The binder covered the face of the β-sheet of small ribosomal subunit protein bS6 from Alphaproteobacteria, along with a neighbouring loop and part of the long C-terminal tail. That surface mixes aromatic and aliphatic side chains with charged ones. All the structures and binding effects described here were computed, and none was measured.

Target sequence: MLYESVFIFSGQMTPKSAETKFNSLKEKINKSGGKILKTESWGLRSLAYKIKKNSKGYYYLINSECDAKVLNEFDNLVKLDDDFLRFFNLKIKSVDKNPSQLDESNVKENSYEKQSIR

Starting 93-residue minibinder: GEQAALRAVATARAAFAEFKEVVANHPDDKELHYLLPKLDRAMKRLSRHEKRMKEGKDPDDLETVVQIVAAIAEMITEKINRIIKRVRELDAN

Here is the predicted structure of the unmutated complex.
């Protein structure tokens, strides 16, 4: 099954800590026999409402091919980890291999976007 | 909540419509024309999550998908508004 998963981490974390947490969740998918097809980092964003006393969060996205059981474990991790604010999973029909305009790593190549998010 | 996310979606759609007009008014600007399909794909992702938000049956999922829809919509709006601002600055010399 193909999935699009979104991960939101506490905005009070350092960027490096958030990246490390994201990498640990990717590894859980890999160890369970899942295949990571694409990842995106949307950066530090304001939340629509506070979650666990946070007004901002780091947003990450994974497109994966895996068993739903793997992703269901993340619902439990959200309950146990104060820095793991939200997890959302959507079943999808296909993965768009093109670079995402939402992924911050793609902004550097466009002259209209070179004055990047501060 | 859900209504705020829906307002953010409407704002993103209006921004994208304005962006399409800006692109149409700059037919020789290859960078704008390359951005159009990329932002269109972002709009399609927004619509996919919005549909899940409207059709969701699990209250726990609703709270989370509202956050994601709002974030996607706001990111698209921010990117489009920044691009349009820059185009207008260049047009004004």
């Amino acid at each position: 099954m193909l999935y699009e998963s979104v991960f939101i981490f506490s905005g009070q974390m350092t960027p490096k800590s958030a990246e490390t947490k994201f990498n640990s969740l990717k590894e859980k998918i890999n160890k369970s026999g899942g295949k990571i097809l694409k990842t995106e980092s949307w950066g530090l964003r304001s939340l629509a409402y506070k979650i666990k006393k946070n007004s901002k969060g780091y947003y990450y996205l994974i497109n994966s091919e895996c068993d739903a059981k793997v992703l269901n474990e993340f619902d439990n991790l959200v309950k146990l980890d104060d820095d793991f604010l939200r997890f959302f999973n959507l079943k999808i029909k296909s993965v768009d291999k093109n670079p995402s305009q939402l992924d911050e790593s793609n902004v550097k190549e466009n002259s209209y976007e070179k004055q990047s998010i501060r | 909540g859900e209504q705020a996310a829906l307002r953010a979606v409407a704002t993103a759609r209006a921004a994208f419509a304005e962006f399409k007009e800006v692109v149409a008014n700059h037919p020789d600007d290859k960078e704008l024309h390359y951005l159009l399909p990329k932002l269109d794909r972002a709009m399609k992702r927004l619509s996919r999550h919005e549909k899940r938000m409207k059709e969701g049956k699990d209250p726990d999922d609703l709270e989370t998908v509202v956050q994601i829809v709002a974030a996607i919509a706001e990111m698209i709006t921010e990117k489009i508004n920044r691009i349009i601002k820059r185009v207008r600055e260049l047009d004004a010399n």

The binder met the target with its second and third helices. Both lay across the sheet, where the target presents W42, Y59 and F88, and both reached the tail around target Q101 and Y112. Each trial made one change to the template, meaning the best binder up to that point, and was compared with it.

## Trial 1: R52→I

Binder R52, on helix 2, rested against target F88 and L90. Given R52→I, the model expected essentially unaltered binding, so the template stayed. Isoleucine touched the same residues, although binder H49 lost its contacts with target E4 and F88. The position probably supplied mainly nonpolar surface, which either isoleucine or the stem of arginine can offer.

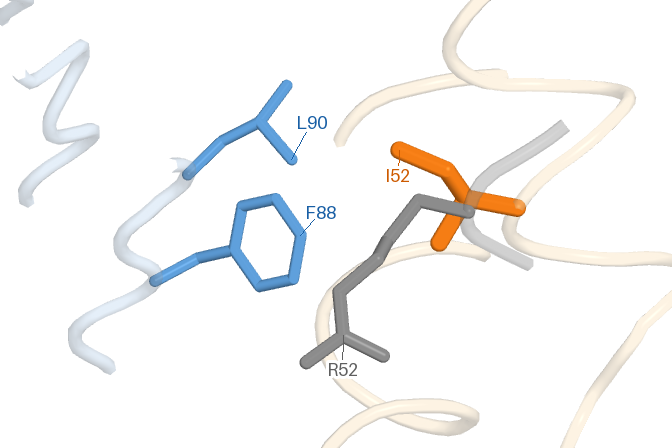
R52→I beside target F88 and L90, with the old side chain gray, the new one orange and target residues blue. In every panel, a dashed line is a polar contact in that particular model; some don't hold up in repeat predictions, and the text doesn't count them.

## Trial 2: R48→K

One turn earlier, binder R48 formed a salt bridge with target E4 and leaned on L90. When R48→K was introduced into the template, predicted binding weakened, and the change was dropped. Lysine kept the positive charge but made no consistent contact with the target. Arginine's longer reach and broad guanidinium group may have been needed to span the gap.

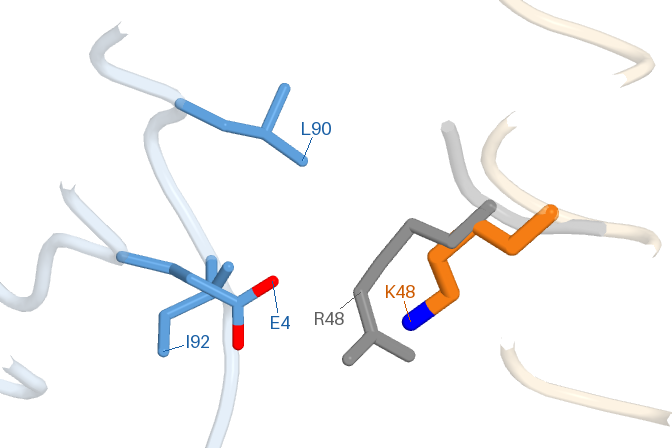
R48→K with target E4, L90 and I92.

## Trial 3: L35→F

Binder L35, on helix 2, lay against N110 and Y112 in the target's tail. In terms of modelled binding, L35→F left the binder on par with the template, and leucine stayed. The ring still touched Y112 and exchanged N110 for target Q101 and E113. There seemed to be room for a larger hydrophobic group, but little reward for it.

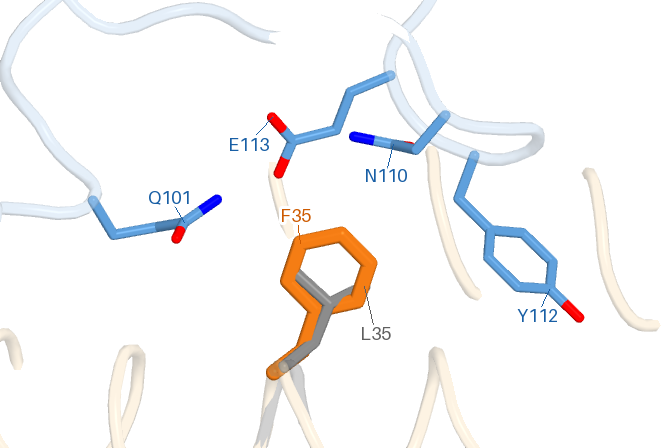
L35→F among target Q101, N110, Y112 and E113.

## Trial 4: I83→L

Binder I83 met target Y112 from helix 3. With I83→L, the model expected much the same binding, and the change was not kept. Leucine also sat against Y112, while binder L35 lost touch with target N110. The tyrosine apparently accepted either branching pattern in a hydrophobic neighbour of this size.

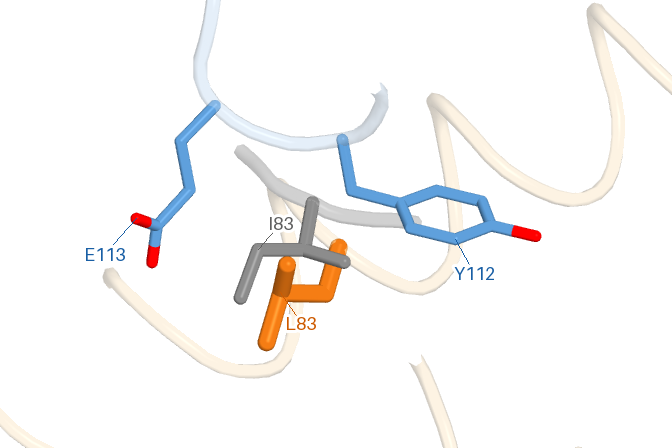
I83→L next to target Y112 and E113.

## Trial 5: K38→R

Binder K38, on helix 2, ran alongside target Q101. Introducing K38→R improved predicted binding, and this variant became the template. Arginine lay against Q101 just as lysine had, and binder E31 now also packed against target S111. A flat guanidinium group can suit an amide neighbour, but such similar contacts did not clearly explain the gain.

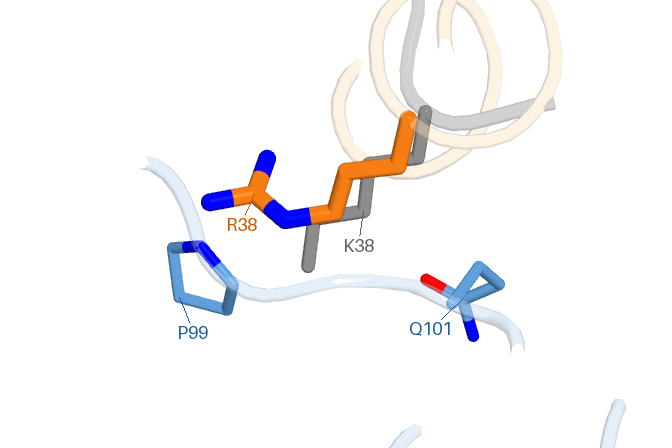
K38→R near target P99 and Q101.

## Trial 6: L35→N

Binder L35 still touched target N110 and Y112 in the new template. L35→N made the binder inferior in predicted binding and was discarded. Asparagine hydrogen-bonded to target Q101 but gave up the leucine's contacts, and binder D29 also let go of Y112. Since phenylalanine had been tolerated, the likely requirement was a nonpolar side chain large enough to reach this part of the tail.

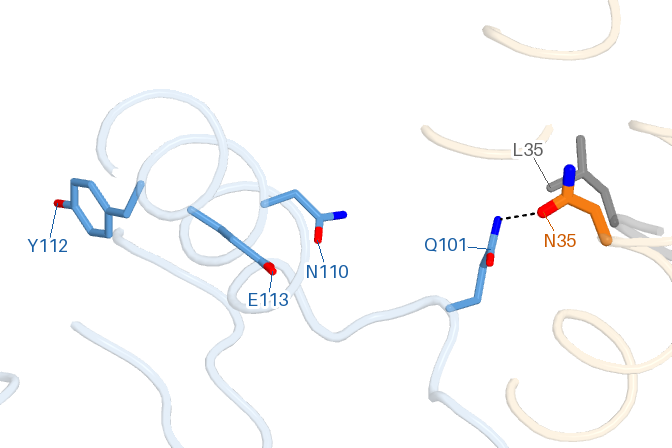
L35→N with target Q101, N110, Y112 and E113.

## Trial 7: I83→H

Binder I83 now rested on both Y112 and E113 of the target. Given I83→H, the model expected diminished binding, so isoleucine remained. Histidine found no stable partner, and binder D29 again lost Y112, although binder Y34 gained a hydrogen bond to the backbone of target E109. Taken with the leucine result, this suggested that an aliphatic group suited the spot better than a polar ring.

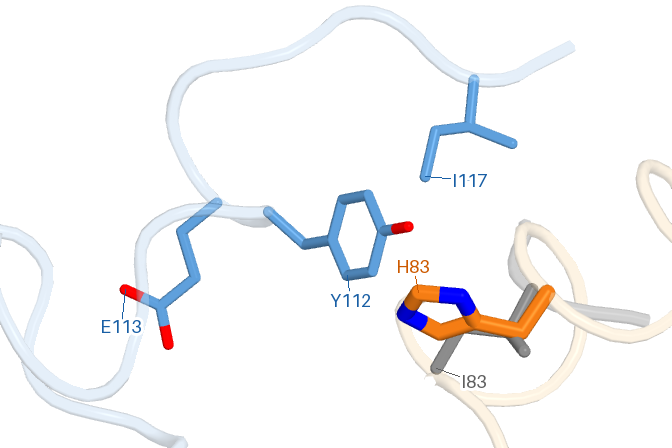
I83→H beside target Y112, E113 and I117.

## Trial 8: T64→N

Binder T64, on helix 3, hydrogen-bonded to target R86 and nestled against it and F88. When T64→N went into the template, computed binding weakened, and the change was set aside. Asparagine kept the hydrogen bond and the F88 contact, and added a bond to the backbone of target F87. However, it no longer packed against R86, and binder Q67 lost target I51. The closer fit of threonine may have been worth more than the added bond.

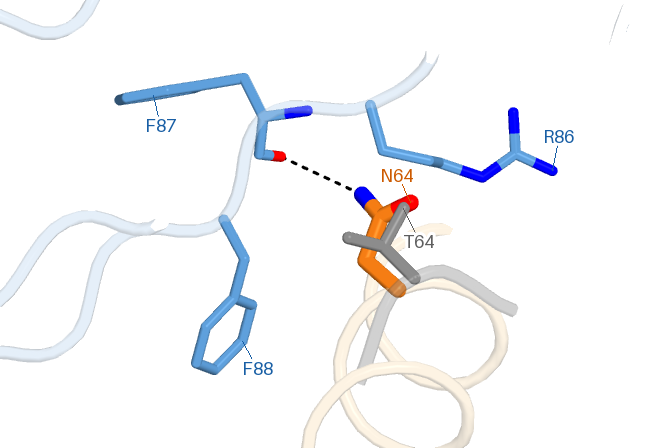
T64→N against target R86, F87 and F88.

## Trial 9: E63→A

Binder E63, early in helix 3, formed a salt bridge with target R86, touched target Y49 and hydrogen-bonded to it through the backbone. In predicted binding, E63→A left the binder far inferior to the template, and it was rejected. The binder docked in a different orientation, with A63 against target W42 and Y59 and its backbone bonded to Y59. Glutamate may have helped position the helix, though with the whole pose altered, the loss could not be assigned to any one contact.

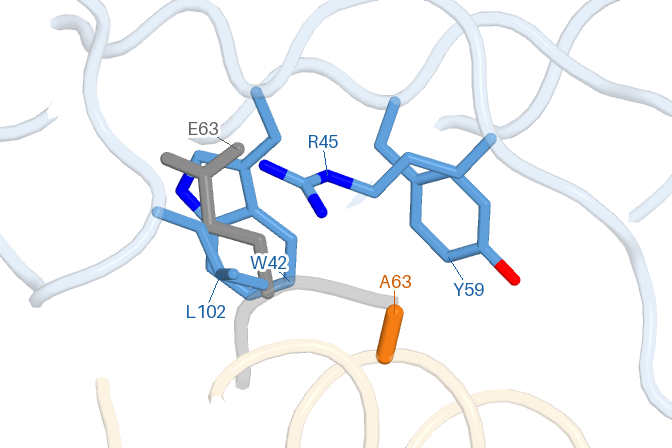
E63→A with target W42, R45, Y59 and L102, the old binder superimposed on the new pose.

## Trial 10: H49→M

Binder H49, on helix 2, hydrogen-bonded to target E4 and lay against F88 and L90. For H49→M, the model expected about the same binding, and histidine stayed. Methionine kept only F88, and binder R48 lost its salt bridge to E4, while binder I68 gained target W42. Nonpolar packing may have compensated. The result also hinted that the salt bridge alone did not account for the cost of R48→K.

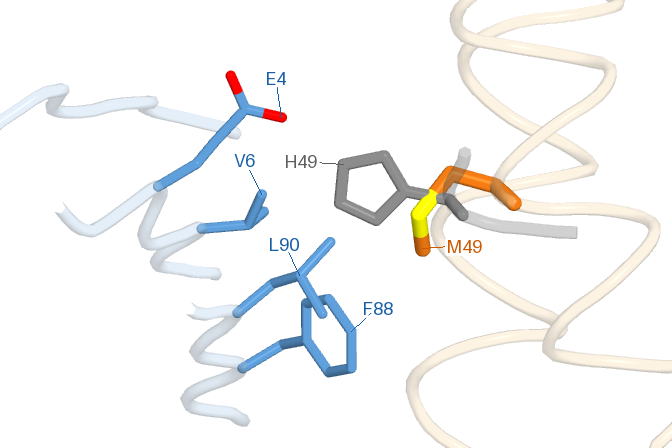
H49→M among target E4, V6, F88 and L90.

## Trial 11: A71→T

Binder A71, in the middle of helix 3, touched target Y59. Once A71→T was introduced, predicted binding improved, and the change joined K38→R in the template. Threonine kept the Y59 contact, hydrogen-bonded to that tyrosine and reached target R45. It probably helped by filling a little more space while placing a hydroxyl where a partner was available.

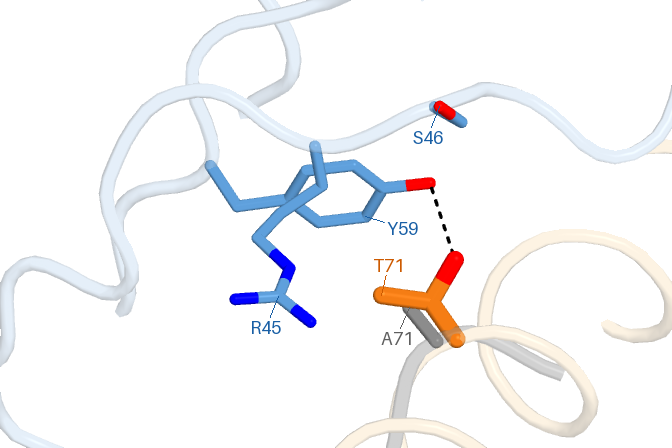
A71→T near target R45, S46 and Y59.

## Trial 12: I68→T

Binder I68, on helix 3, sat on V6 and F88 of the target's sheet. I68→T made the binder far poorer than the template in modelled binding and was dropped. Threonine still reached V6 but lost F88. The likely cost came from leaving a gap and putting a hydroxyl on a hydrophobic patch, where, unlike at position 71, it found no hydrogen bond to the target.

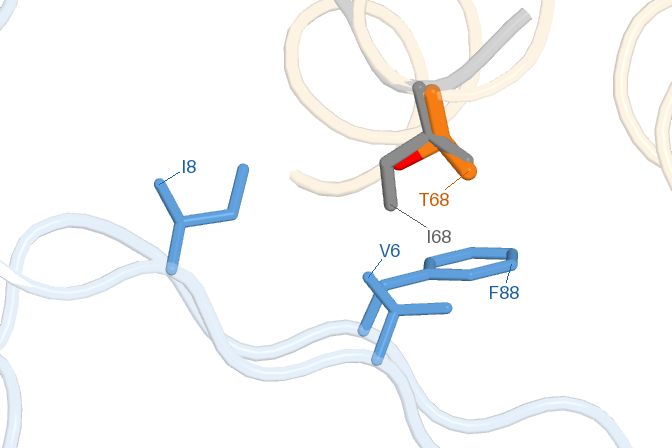
I68→T over target V6, I8 and F88.

## Trial 13: V65→A

Binder V65, also on helix 3, was another neighbour of target F88. Given V65→A, expected binding was about unaltered, and the template stood. Alanine still touched the ring, so valine's extra bulk seemed dispensable. Farther away, binder R82 gained a salt bridge with target E113, while binder K79 lost its hydrogen bond to target Q101 and its contact with L102.

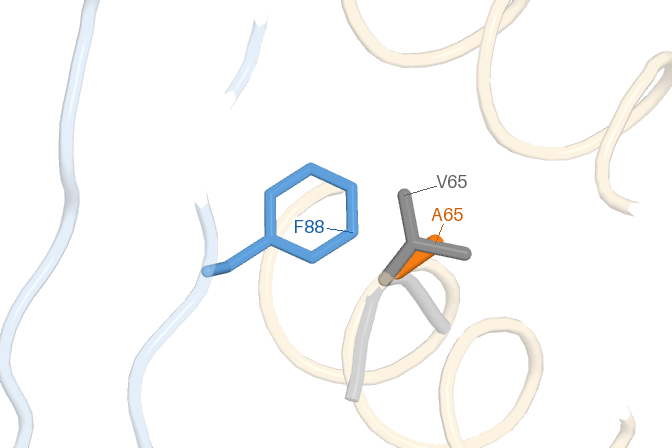
V65→A beside target F88.

## Trial 14: Q67→M

Binder Q67, on helix 3, lay along target L47, A48 and Y49, with hydrogen bonds to the A48 backbone and to Y59. Putting Q67→M into the template left predicted binding essentially unchanged, so glutamine was retained. Methionine gave up those bonds and settled against target Y49 and I51. Hydrophobic contact with the loop plausibly made up for the lost polar interactions.

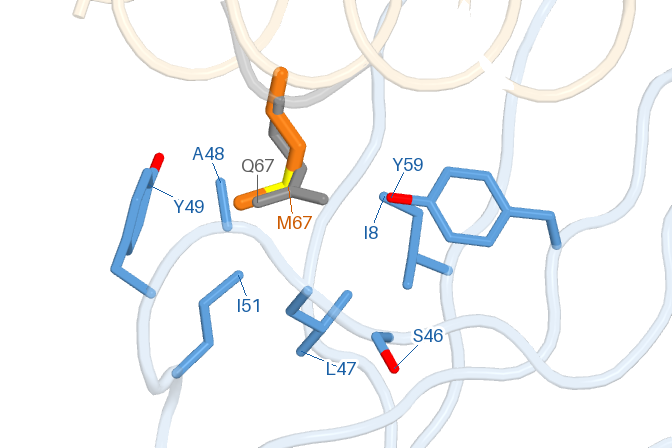
Q67→M with target L47, A48, Y49, I51 and Y59.

## Trial 15: L32→Q

Binder L32, near the start of helix 2, touched target Y112. For computed binding, L32→Q put the binder level with the template, and it was not adopted. Glutamine had no lasting contact with the target, while binder R38 gained hydrogen bonds to target Q101. Either those offset the loss, or this leucine had contributed little among the many residues around Y112.

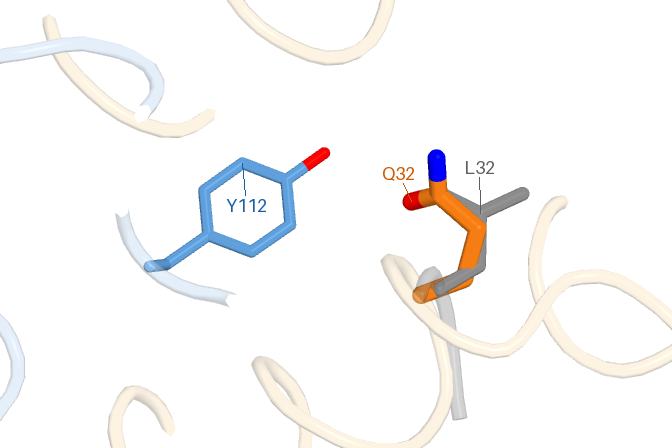
L32→Q next to target Y112.

## Trial 16: Q67→E

This change put an acid in place of the binder glutamine that contacted target L47, A48, Y49 and Y59. With Q67→E, the model expected reduced binding, and the template was kept. Glutamate preserved the hydrogen bonds to A48 and Y59 but lost Y49, which glutamine and methionine had both touched. That loss, or the cost of partly burying a charge without a salt bridge, could explain why it fared worse than either neutral residue.

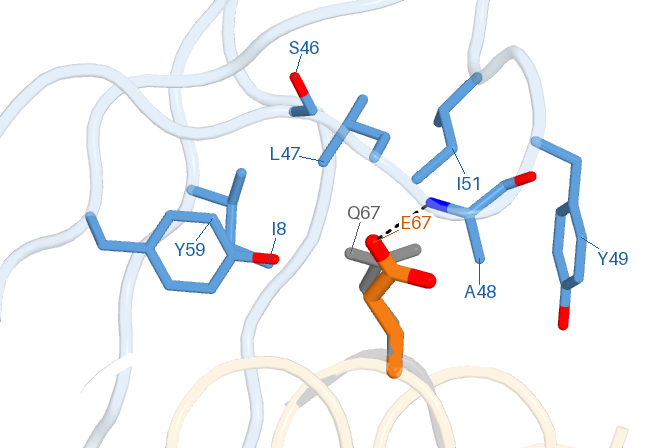
Q67→E with target L47, A48, Y49, I51 and Y59.

## Trial 17: R45→I

The binder's R45, on helix 2, formed salt bridges with target E4 and E40, hydrogen-bonded to S100 and touched W42. It also sat close to the positive charge of target K38. When R45→I was introduced, predicted binding improved, and the variant became the template.

Isoleucine packed against target W42 and L61, and binder R38 picked up a hydrogen bond to the backbone of target S100. Besides the arginine's own polar contacts, the links from binder H49 to target E4 and from binder E78 to target R45 disappeared. Exposed salt bridges often yield little net energy because water competes for the charges, so covering hydrophobic surface and removing a repulsion probably outweighed them.

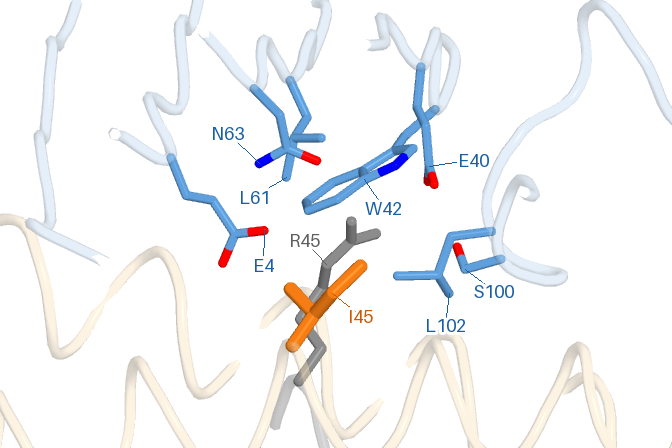
Binder R45→I among target E4, E40, W42, L61 and S100.

## Trial 18: M75→I

Binder M75, on helix 3, lay among target W42, R45 and L102. In terms of predicted binding, M75→I was on par with the template, and methionine stayed. Isoleucine kept target R45 and L102 but lost W42, while binder I45 and I72 both gained contact with L102. The hydrophobic cluster seemed able to redistribute its packing at little cost.

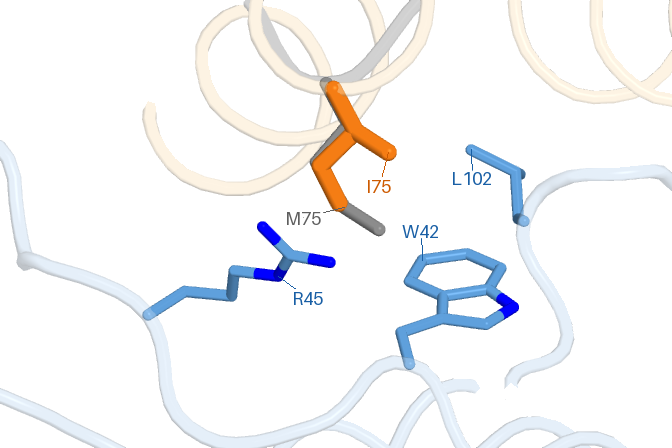
M75→I beside target W42, R45 and L102.

## Trial 19: D61→N

Binder D61, at the start of helix 3, touched target F88. Given D61→N, the model expected no real difference in binding, and the change was not kept. Asparagine made the same contact, although binder R52 lost a hydrogen bond to the backbone of target N89. The negative charge appeared unimportant here.

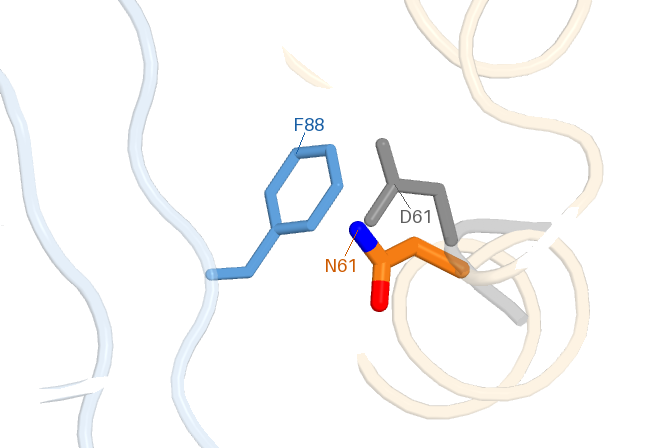
D61→N next to target F88.

## The resulting design

The best design overall was the one from trial 17, carrying K38→R/R45→I/A71→T. Its predicted binding was far better than that of the starting binder, and its interface was modelled with confidence.

Final sequence: GEQAALRAVATARAAFAEFKEVVANHPDDKELHYLLPRLDRAMKILSRHEKRMKEGKDPDDLETVVQIVATIAEMITEKINRIIKRVRELDAN

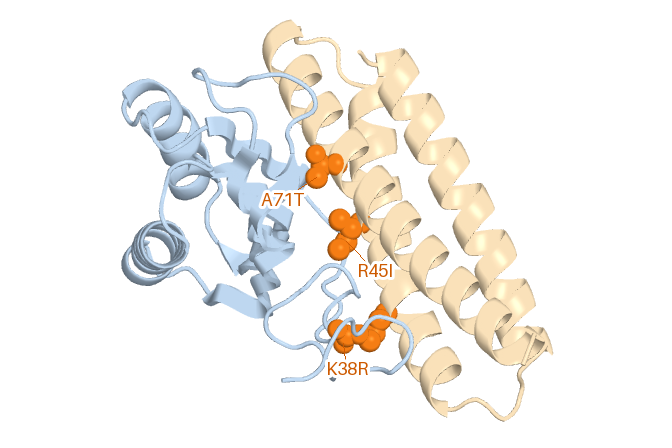
The final complex, with the target pale blue, the binder pale orange and the side chains changed by K38→R/R45→I/A71→T as orange spheres.

## What this target wanted from a binder

On the sheet, the predictions favored hydrophobic cover: binder I68 on target V6 and F88, and binder I45 on target W42 and L61. Around that core they favored particular polar side chains, namely threonine at binder 71 for target Y59, threonine at 64 for target R86 and F88, and arginine at 48 near target E4. Binder E63 seemed important for the docking orientation, even though its salt bridge was absent from the final model. Binder position 67 did best with a neutral residue that reached target Y49.

Along the tail, the predictions favored arginine at binder 38 beside target Q101, and hydrophobic residues at 35 and 83 against the target stretch from N110 to E113. Binder positions 32, 49, 52, 61, 65 and 75 each tolerated the one alternative tried.

The changes most worth avoiding, by predicted binding, were alanine at binder 63 and a small polar residue at 68. Polar replacements at 35 or 83, asparagine at 64, lysine at 48 and a negative charge at 67 were also disfavored. In general, the predictions favored a new hydrogen bond when the side chain also kept its packing, and disfavored trading that packing away to make one.